Side-chain substitutions in a minibinder against an Oenococcus chemotaxis protein

A tyrosine flanked by largely nonpolar side chains marked one end of the mostly helical site on the target, a chemotaxis protein from Oenococcus (possibly a single domain of it). All structures and effects on binding described here came from computational prediction, and none was measured.

Target sequence: MKPVKPQQFALGLQDFLKKIDQINTKVSPSYSELKKFLDSDQLPDLSDSKFKNIAAEFMDANEQYQQAVDNLKGLSAPVHLIGLKMNLVAYFQDYVNATKDMTNSLNLDKKSVDLAKFSQSEKDQDDLMHKVNRNVNRILMSRGLQG

Starting binder, 73 residues: FGPSRLDIFILKLMHVNLREYIRKKKEAGEFDKDDVRARARKALDSLDPKSEDVREELQRSHDDFLKELDAVN

Here is the predicted structure of the unmutated complex.
Amino acid sequence: MKPVKPQQFALGLQDFLKKIDQINTKVSPSYSELKKFLDSDQLPDLSDSKFKNIAAEFMDANEQYQQAVDNLKGLSAPVHLIGLKMNLVAYFQDYVNATKDMTNSLNLDKKSVDLAKFSQSEKDQDDLMHKVNRNVNRILMSRGLQG
Amino acid sequence: FGPSRLDIFILKLMHVNLREYIRKKKEAGEFDKDDVRARARKALDSLDPKSEDVREELQRSHDDFLKELDAVN
């Protein structure tokens, strides 16, 4: 089997990180707006159409995150980095599942939010993104990517 | 859905690619520090940090790369 060049892997990882950053940038205002209304106990003051648009943005982010992790699974890695890539994939898939849990906390018919599930998904997303960041850093510090 | 520090890792990966670019240019006898500085600046400018903390960390990483570049012979 042909060895995978570290530069090829670094470019693929860069593309992945740029994509998930773009997804987060697009969805973060919707999350921040909803969070503001939830934290102030003002959800009734948020219009039905705005709540629906926020939910749509969450669903779009879920789909794009899933596509991003599926693409990462297909990225070839140098032999000594395969384990770190597999860990990254696993943690990011768990992160995607946590974002789906947040979306699933929203009830569009009632304009209501399962606050316990929403809050747990926030905690899970934070914990899992720390693990993702740690694994990316370990890949970056590996001898194979340091020239 | 909260803010992330991915810009930092993206820039560091861009620097990995720039180090390989330097290596190839040196092998070809075409190494030009000003060209690499311009590419590093472009990499930094391509990012849109959402917080002052991330912006400052990007700047430090960029400055560290330029210091490394100045030491290349």

That tyrosine, target Y31, lay against binder F1, as did target V27, F58, A61, Y65, T99 and M102. The binder's first helix supplied most of the remaining interface. All substitutions were made in the binder, each on the running best, which was initially the starting design.

Design 1. The L6V/I10E/V16Y variant was predicted to bind far less avidly than the running best. It could not be placed reliably on the target, so its contacts were unknown. Beforehand, binder L6 had rested on target I20 and D21, and binder I10 on target L17 and K18, while binder V16 had only grazed the surface. Shrinking one hydrophobic side chain and charging another may have weakened this patch, although no substitution was isolated.

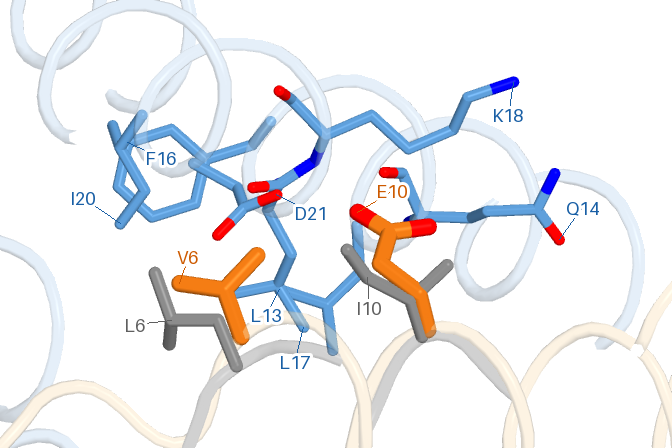
L6V and I10E laid onto the earlier design's pose near target L17, K18, I20 and D21, with old side chains gray, new ones orange and target residues blue. These views use one predicted model apiece and draw its polar contacts as dashes; the text follows the consensus of the predictions, so the two can differ.

Design 2. E20Y greatly raised the predicted affinity. The glutamate, in the first helix, had packed only against target Q7. Tyrosine kept that contact, reached target P6 and hydrogen-bonded to the backbone of target L145, and binder I10, L13 and M14 also gained packing. The ring probably supplied a broad contact surface while holding its hydroxyl within reach of the backbone. This design became the running best.

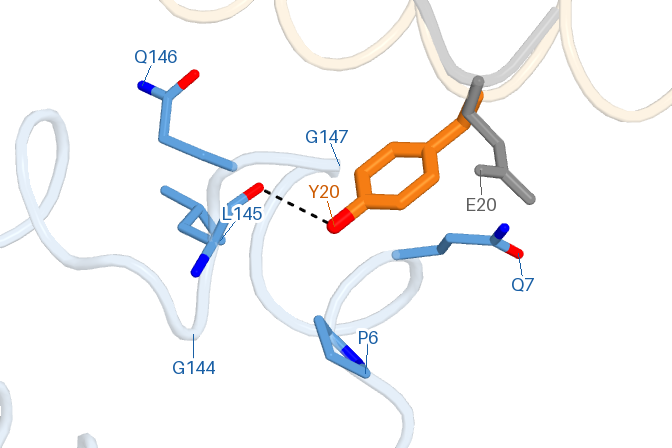
E20Y beside target P6, Q7 and L145.

Design 3. For S4D/L6S/K24E, the modelled affinity declined. Binder S4, in the opening loop, had made a backbone hydrogen bond to target N24; aspartate lost it and brought a negative charge near target D21. Serine at position 6 exchanged packing on target I20 and D21 for a hydrogen bond to D21, and position 24 made no lasting contact in either form. Repulsion and lost hydrophobic surface were both plausible causes.

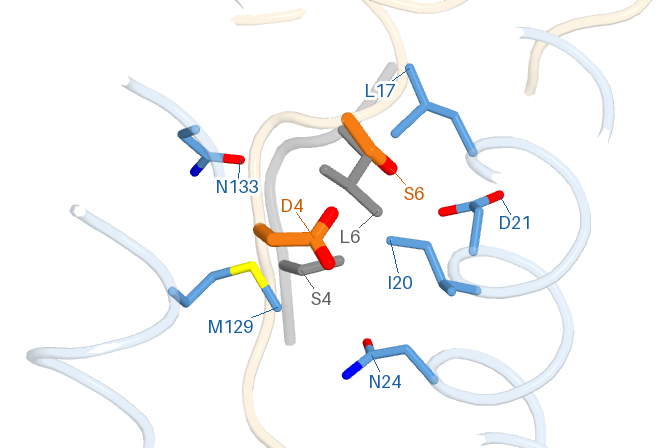
L6S and S4D near target I20, D21 and N24.

Design 4. With N17Q, predicted binding held about steady. The asparagine, in the first helix, had packed on target A10 and L11 and hydrogen-bonded to target Q14. The longer glutamine bonded instead to the side chain and backbone of target Q7, while binder I10 and L13 lost some packing. The gains and losses apparently balanced, and the running best was unchanged.

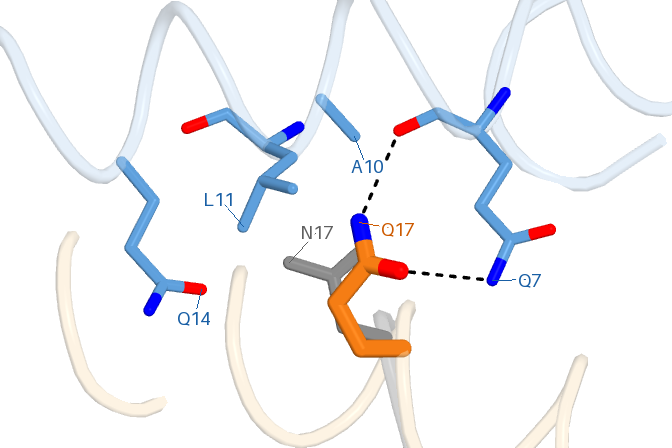
N17Q among target Q7, A10, L11 and Q14.

Design 5. The D7Q variant was expected to bind more avidly than the running best. Binder D7, early in the first helix, had placed its carboxylate close to that of target D21. Glutamine packed against D21 and hydrogen-bonded to it, although binder L6 lost its own contact there. Replacing a like charge with a neutral donor was the likely benefit, and D7Q was carried forward.

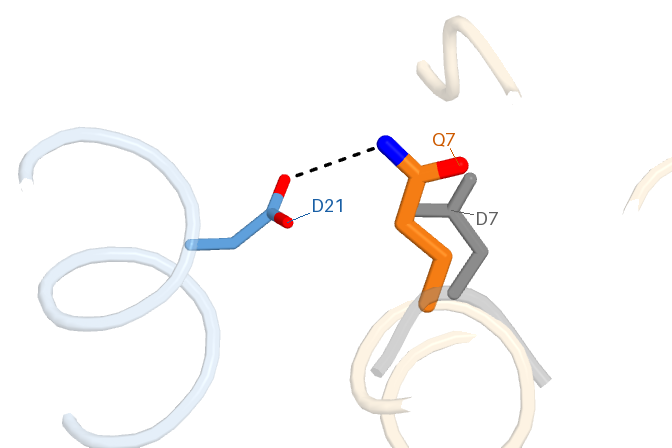
D7Q beside target D21.

Design 6. K42A neither raised nor appreciably lowered the computed affinity. This position lay in the binder's second helix, and neither lysine nor alanine kept contact with the target, which probably explained the indifference. The substitution was not retained.

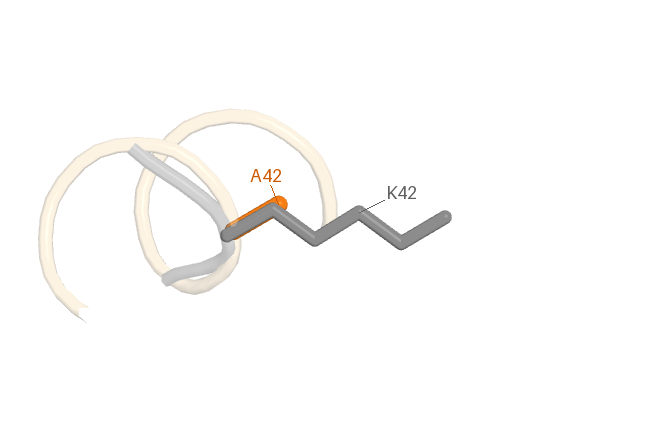
K42A, with no target residue close enough to be drawn.

Design 7. For L13M/Y20F/R23E, the predicted affinity was essentially unchanged. Methionine preserved the leucine's packing on target A10, L13, Q14 and L140 but not L17. Phenylalanine, lacking a hydroxyl, gave up the bond to the target L145 backbone and packed on target P6, Q7, A10 and L145. Position 23 lost a marginal contact with target G147. Extra ring packing may have offset the missing hydrogen bond. The running best stood.

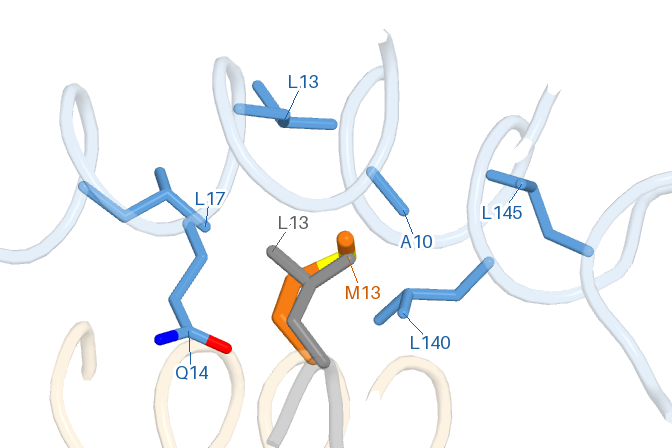
L13M among target A10, L13, Q14, L17 and L140.

Design 8. With F9V/N17Q/F31L, predicted binding improved. Binder F9, in the first helix, had covered target N133, V136, N137 and L140; valine retained only the hydrophobic V136 and L140. Binder K12 gained a hydrogen bond to target N137, and binder L6 reached target M129. Binder Q17 again bonded to target Q7, now keeping contact with target L11, while loop position 31 stayed off the interface. The smaller valine may have let its neighbors settle, but it was not tested alone, and N17Q had been neutral on an earlier background. All three substitutions were carried forward.

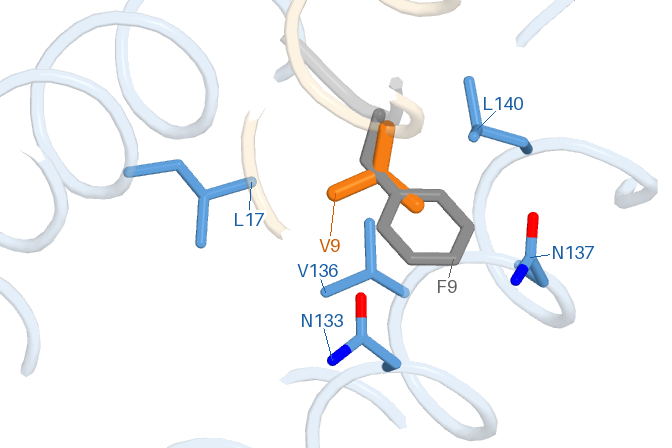
F9V facing target N133, V136, N137 and L140.

Design 9. The Y20H variant was predicted to bind less avidly than the running best. Tyrosine had spanned target Q7 and G147 and bonded to the backbone of target L145. Histidine packed on and hydrogen-bonded to target Q7 alone, and binder Q17 lost its bond to that residue's backbone. The smaller ring seemed too short to reach the target's C-terminal segment.

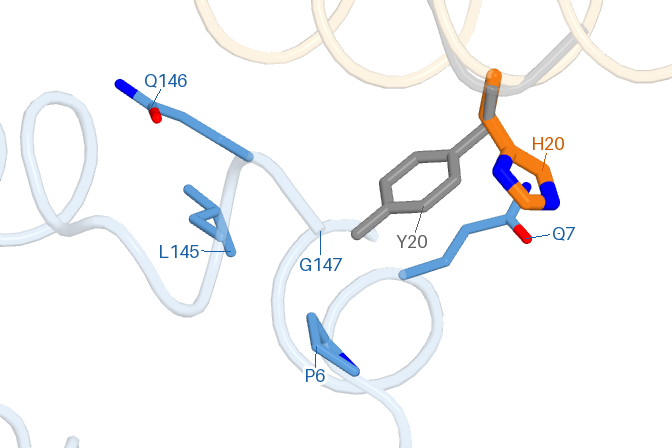
Y20H near target Q7, L145 and G147.

Design 10. Q17M lowered the modelled affinity. Glutamine had bonded to the side chain and backbone of target Q7 and packed on target L11, whereas methionine only packed on target A10. Binder V9 and M14 also lost contacts. As asparagine and glutamine had both found hydrogen-bonding partners here, the position appeared to favor an amide over a nonpolar chain.

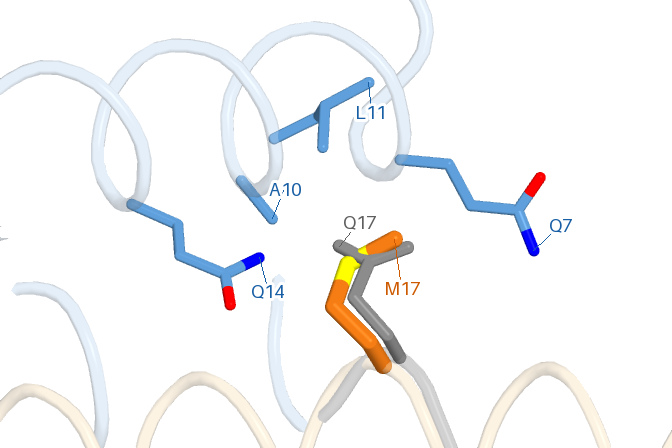
Q17M among target Q7, A10 and L11.

Design 11. For G2I/V9H/R39K, the computed affinity fell. Isoleucine at loop position 2 kept the backbone bond to target N24 and added packing on target Y31. Histidine kept the valine's contacts, touched target N137 and bonded to target N133; position 39, in the second helix, remained uninvolved. However, binder L6, K12 and M14 lost their respective contacts with target M129, N137 and K18. With gains and losses mixed, the contacts did not clearly explain the decline.

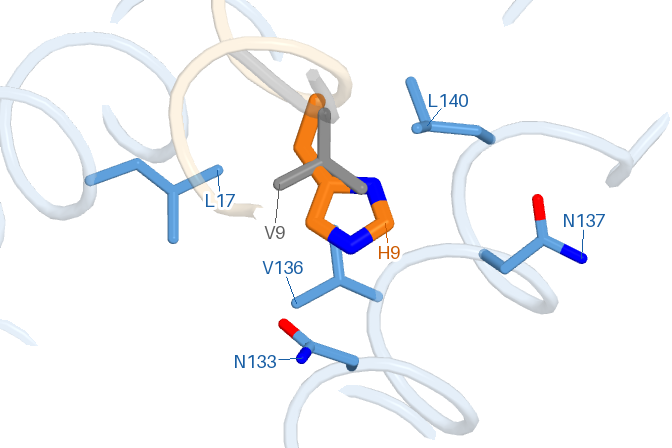
V9H facing target N133, V136, N137 and L140.

Design 12. With L13I, predicted binding deteriorated. Isoleucine still met target L13, Q14 and L140 but lost target A10. Binder V9 also lost target L140, and binder Q17 no longer bonded to target Q7. Isoleucine branches closer to the backbone than leucine or the apparently tolerated methionine, so its shape may have disturbed how the middle of the helix sat.

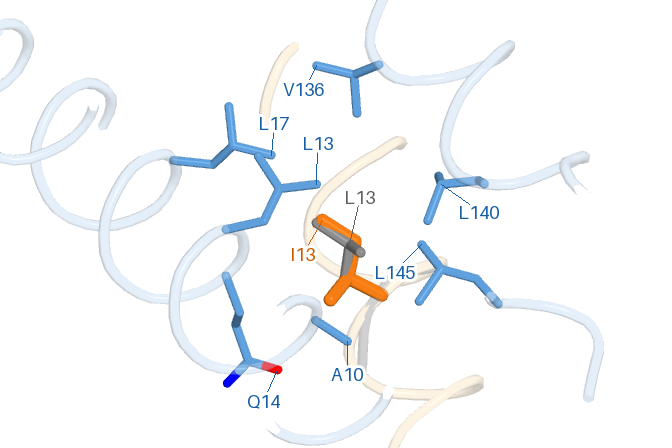
L13I among target A10, L13, Q14 and L140.

Design 13. The G2K/V9P/Y20E variant was expected to bind about as well as the running best. Lysine kept the backbone bond to target N24, packed on target Y31 and formed a salt bridge with target D126. Proline packed on target L17 and V136, leaving L140. Glutamate retained only packing on target Q7. Given the large effect in design 2, gains elsewhere, perhaps the salt bridge, probably compensated for the missing tyrosine. Nothing was carried forward.

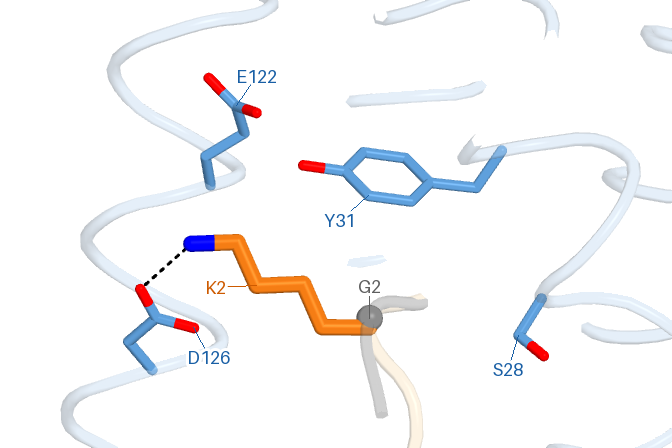
G2K near target Y31 and D126.

Design 14. R5V/I10E/K12L sharply lowered the predicted affinity. Valine at loop position 5 packed on target M129 and N133, where arginine had hardly made contact, and leucine kept target L140 but lost the bond to target N137. Binder I10 had packed on target L17, K18 and D21; glutamate kept only L17 and set its charge near D21, whose bond to binder Q7 disappeared. I10E had also featured in design 1, making it the leading suspect, though it was never tested alone.

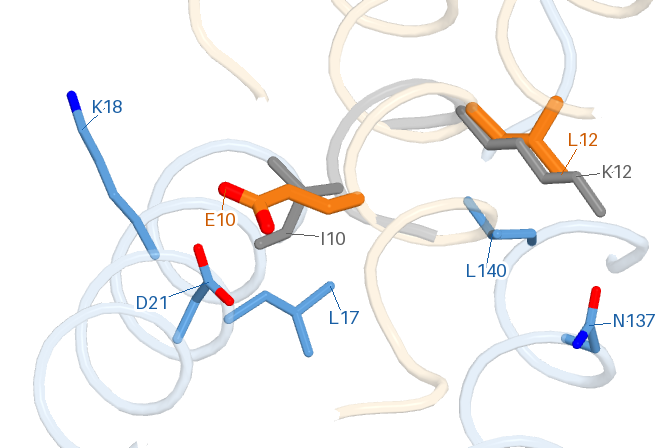
I10E and K12L near target L17, K18, D21, N137 and L140.

Design 15. For Y20S, the modelled affinity declined steeply. Serine packed on and hydrogen-bonded to target Q7, but the tyrosine's contacts with target G147 and the L145 backbone were gone. A hydroxyl so close to the binder's backbone apparently could not replace the ring's reach and surface, and the loss exceeded that with histidine.

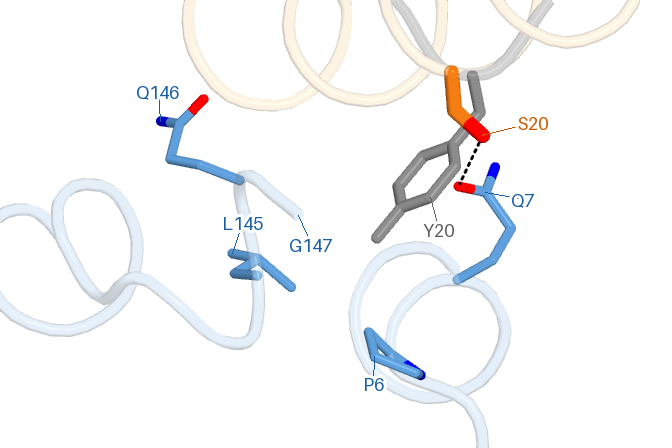
Y20S near target Q7, L145 and G147.

Design 16. With R5V/L6Y/V9T, predicted binding remained about level. Valine at position 5 packed on target M129, H130 and N133. Tyrosine extended the leucine's contacts with target I20 and M129 to L17, V132 and N133. Threonine left target L140 and hydrogen-bonded to target N133 and N137, while binder K12 lost its bond to N137 and binder L13 lost target A10. The broader contact brought no evident gain, and the running best was kept.

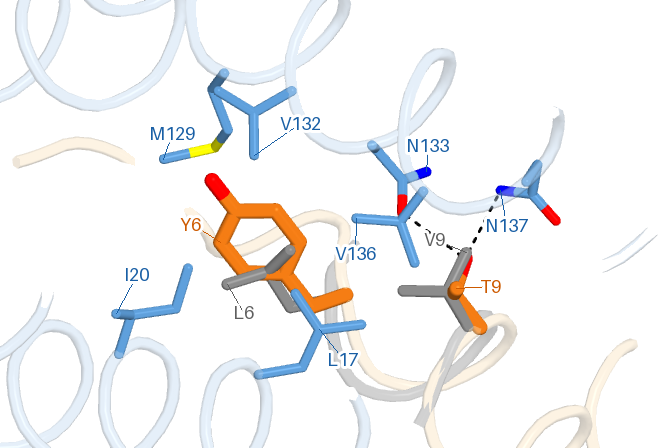
L6Y and V9T near target I20, M129, V132, N133 and N137.

Design 17. The K50L variant was predicted to bind less avidly than the running best. In this binder loop, lysine had only brushed target T25, and leucine was similarly marginal at target S28. Binder K12 lost its bond to target N137, but the local contacts offered little explanation for the decline.

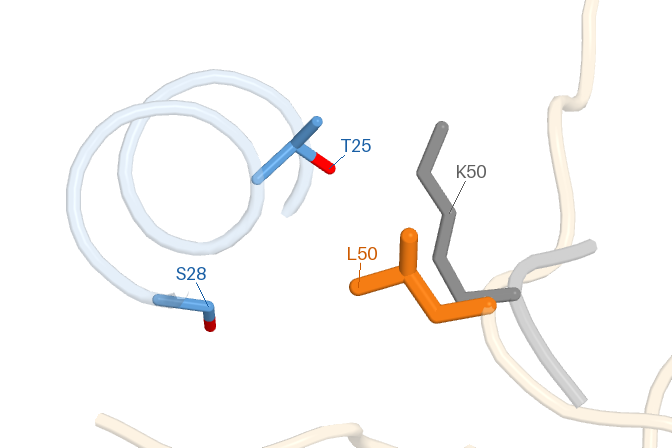
K50L near target T25 and S28.

Design 8 was the best overall, carrying D7Q/F9V/N17Q/E20Y/F31L relative to the start. Its interface was modelled with confidence, and it was predicted to bind far better than the starting design.

Final binder: FGPSRLQIVILKLMHVQLRYYIRKKKEAGELDKDDVRARARKALDSLDPKSEDVREELQRSHDDFLKELDAVN

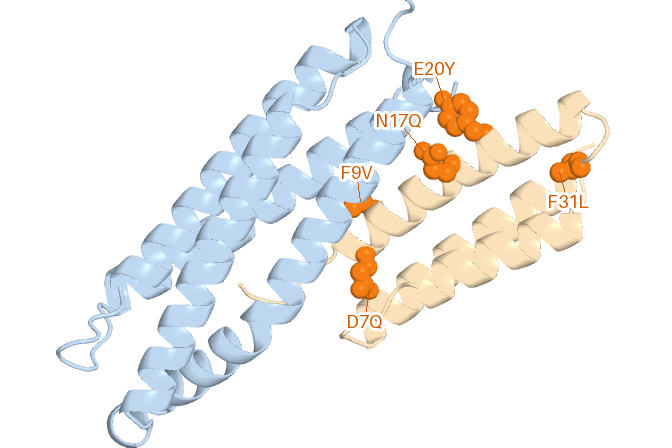
The final complex, with the target pale blue, the binder pale orange and side chains that differ from the start shown as orange spheres.

Overall, the predictions favored a hydrophobic helical face edged with hydrogen bonds. Binder F1 occupied the cluster around target Y31, though it was never varied. Along the helix, the preferred design placed leucine at position 6 against target I20 and M129, isoleucine at 10 against target L17 and K18, and leucine at 13 between target A10 and L140. Position 9 carried valine against target V136 and L140, but its preference was never isolated. Neutral amides suited position 7, facing target D21, and position 17, near target Q7. Tyrosine at 20, reaching the target L145 backbone, gave the largest predicted gain; phenylalanine or glutamate matched it only alongside other changes.

The predictions argued against acidic side chains near target D21, isoleucine at 13, methionine at 17, histidine or serine at 20 and leucine at 50. Small residues at 6 were also disfavored, though tested only in combination, and added contacts did not by themselves ensure stronger predicted binding.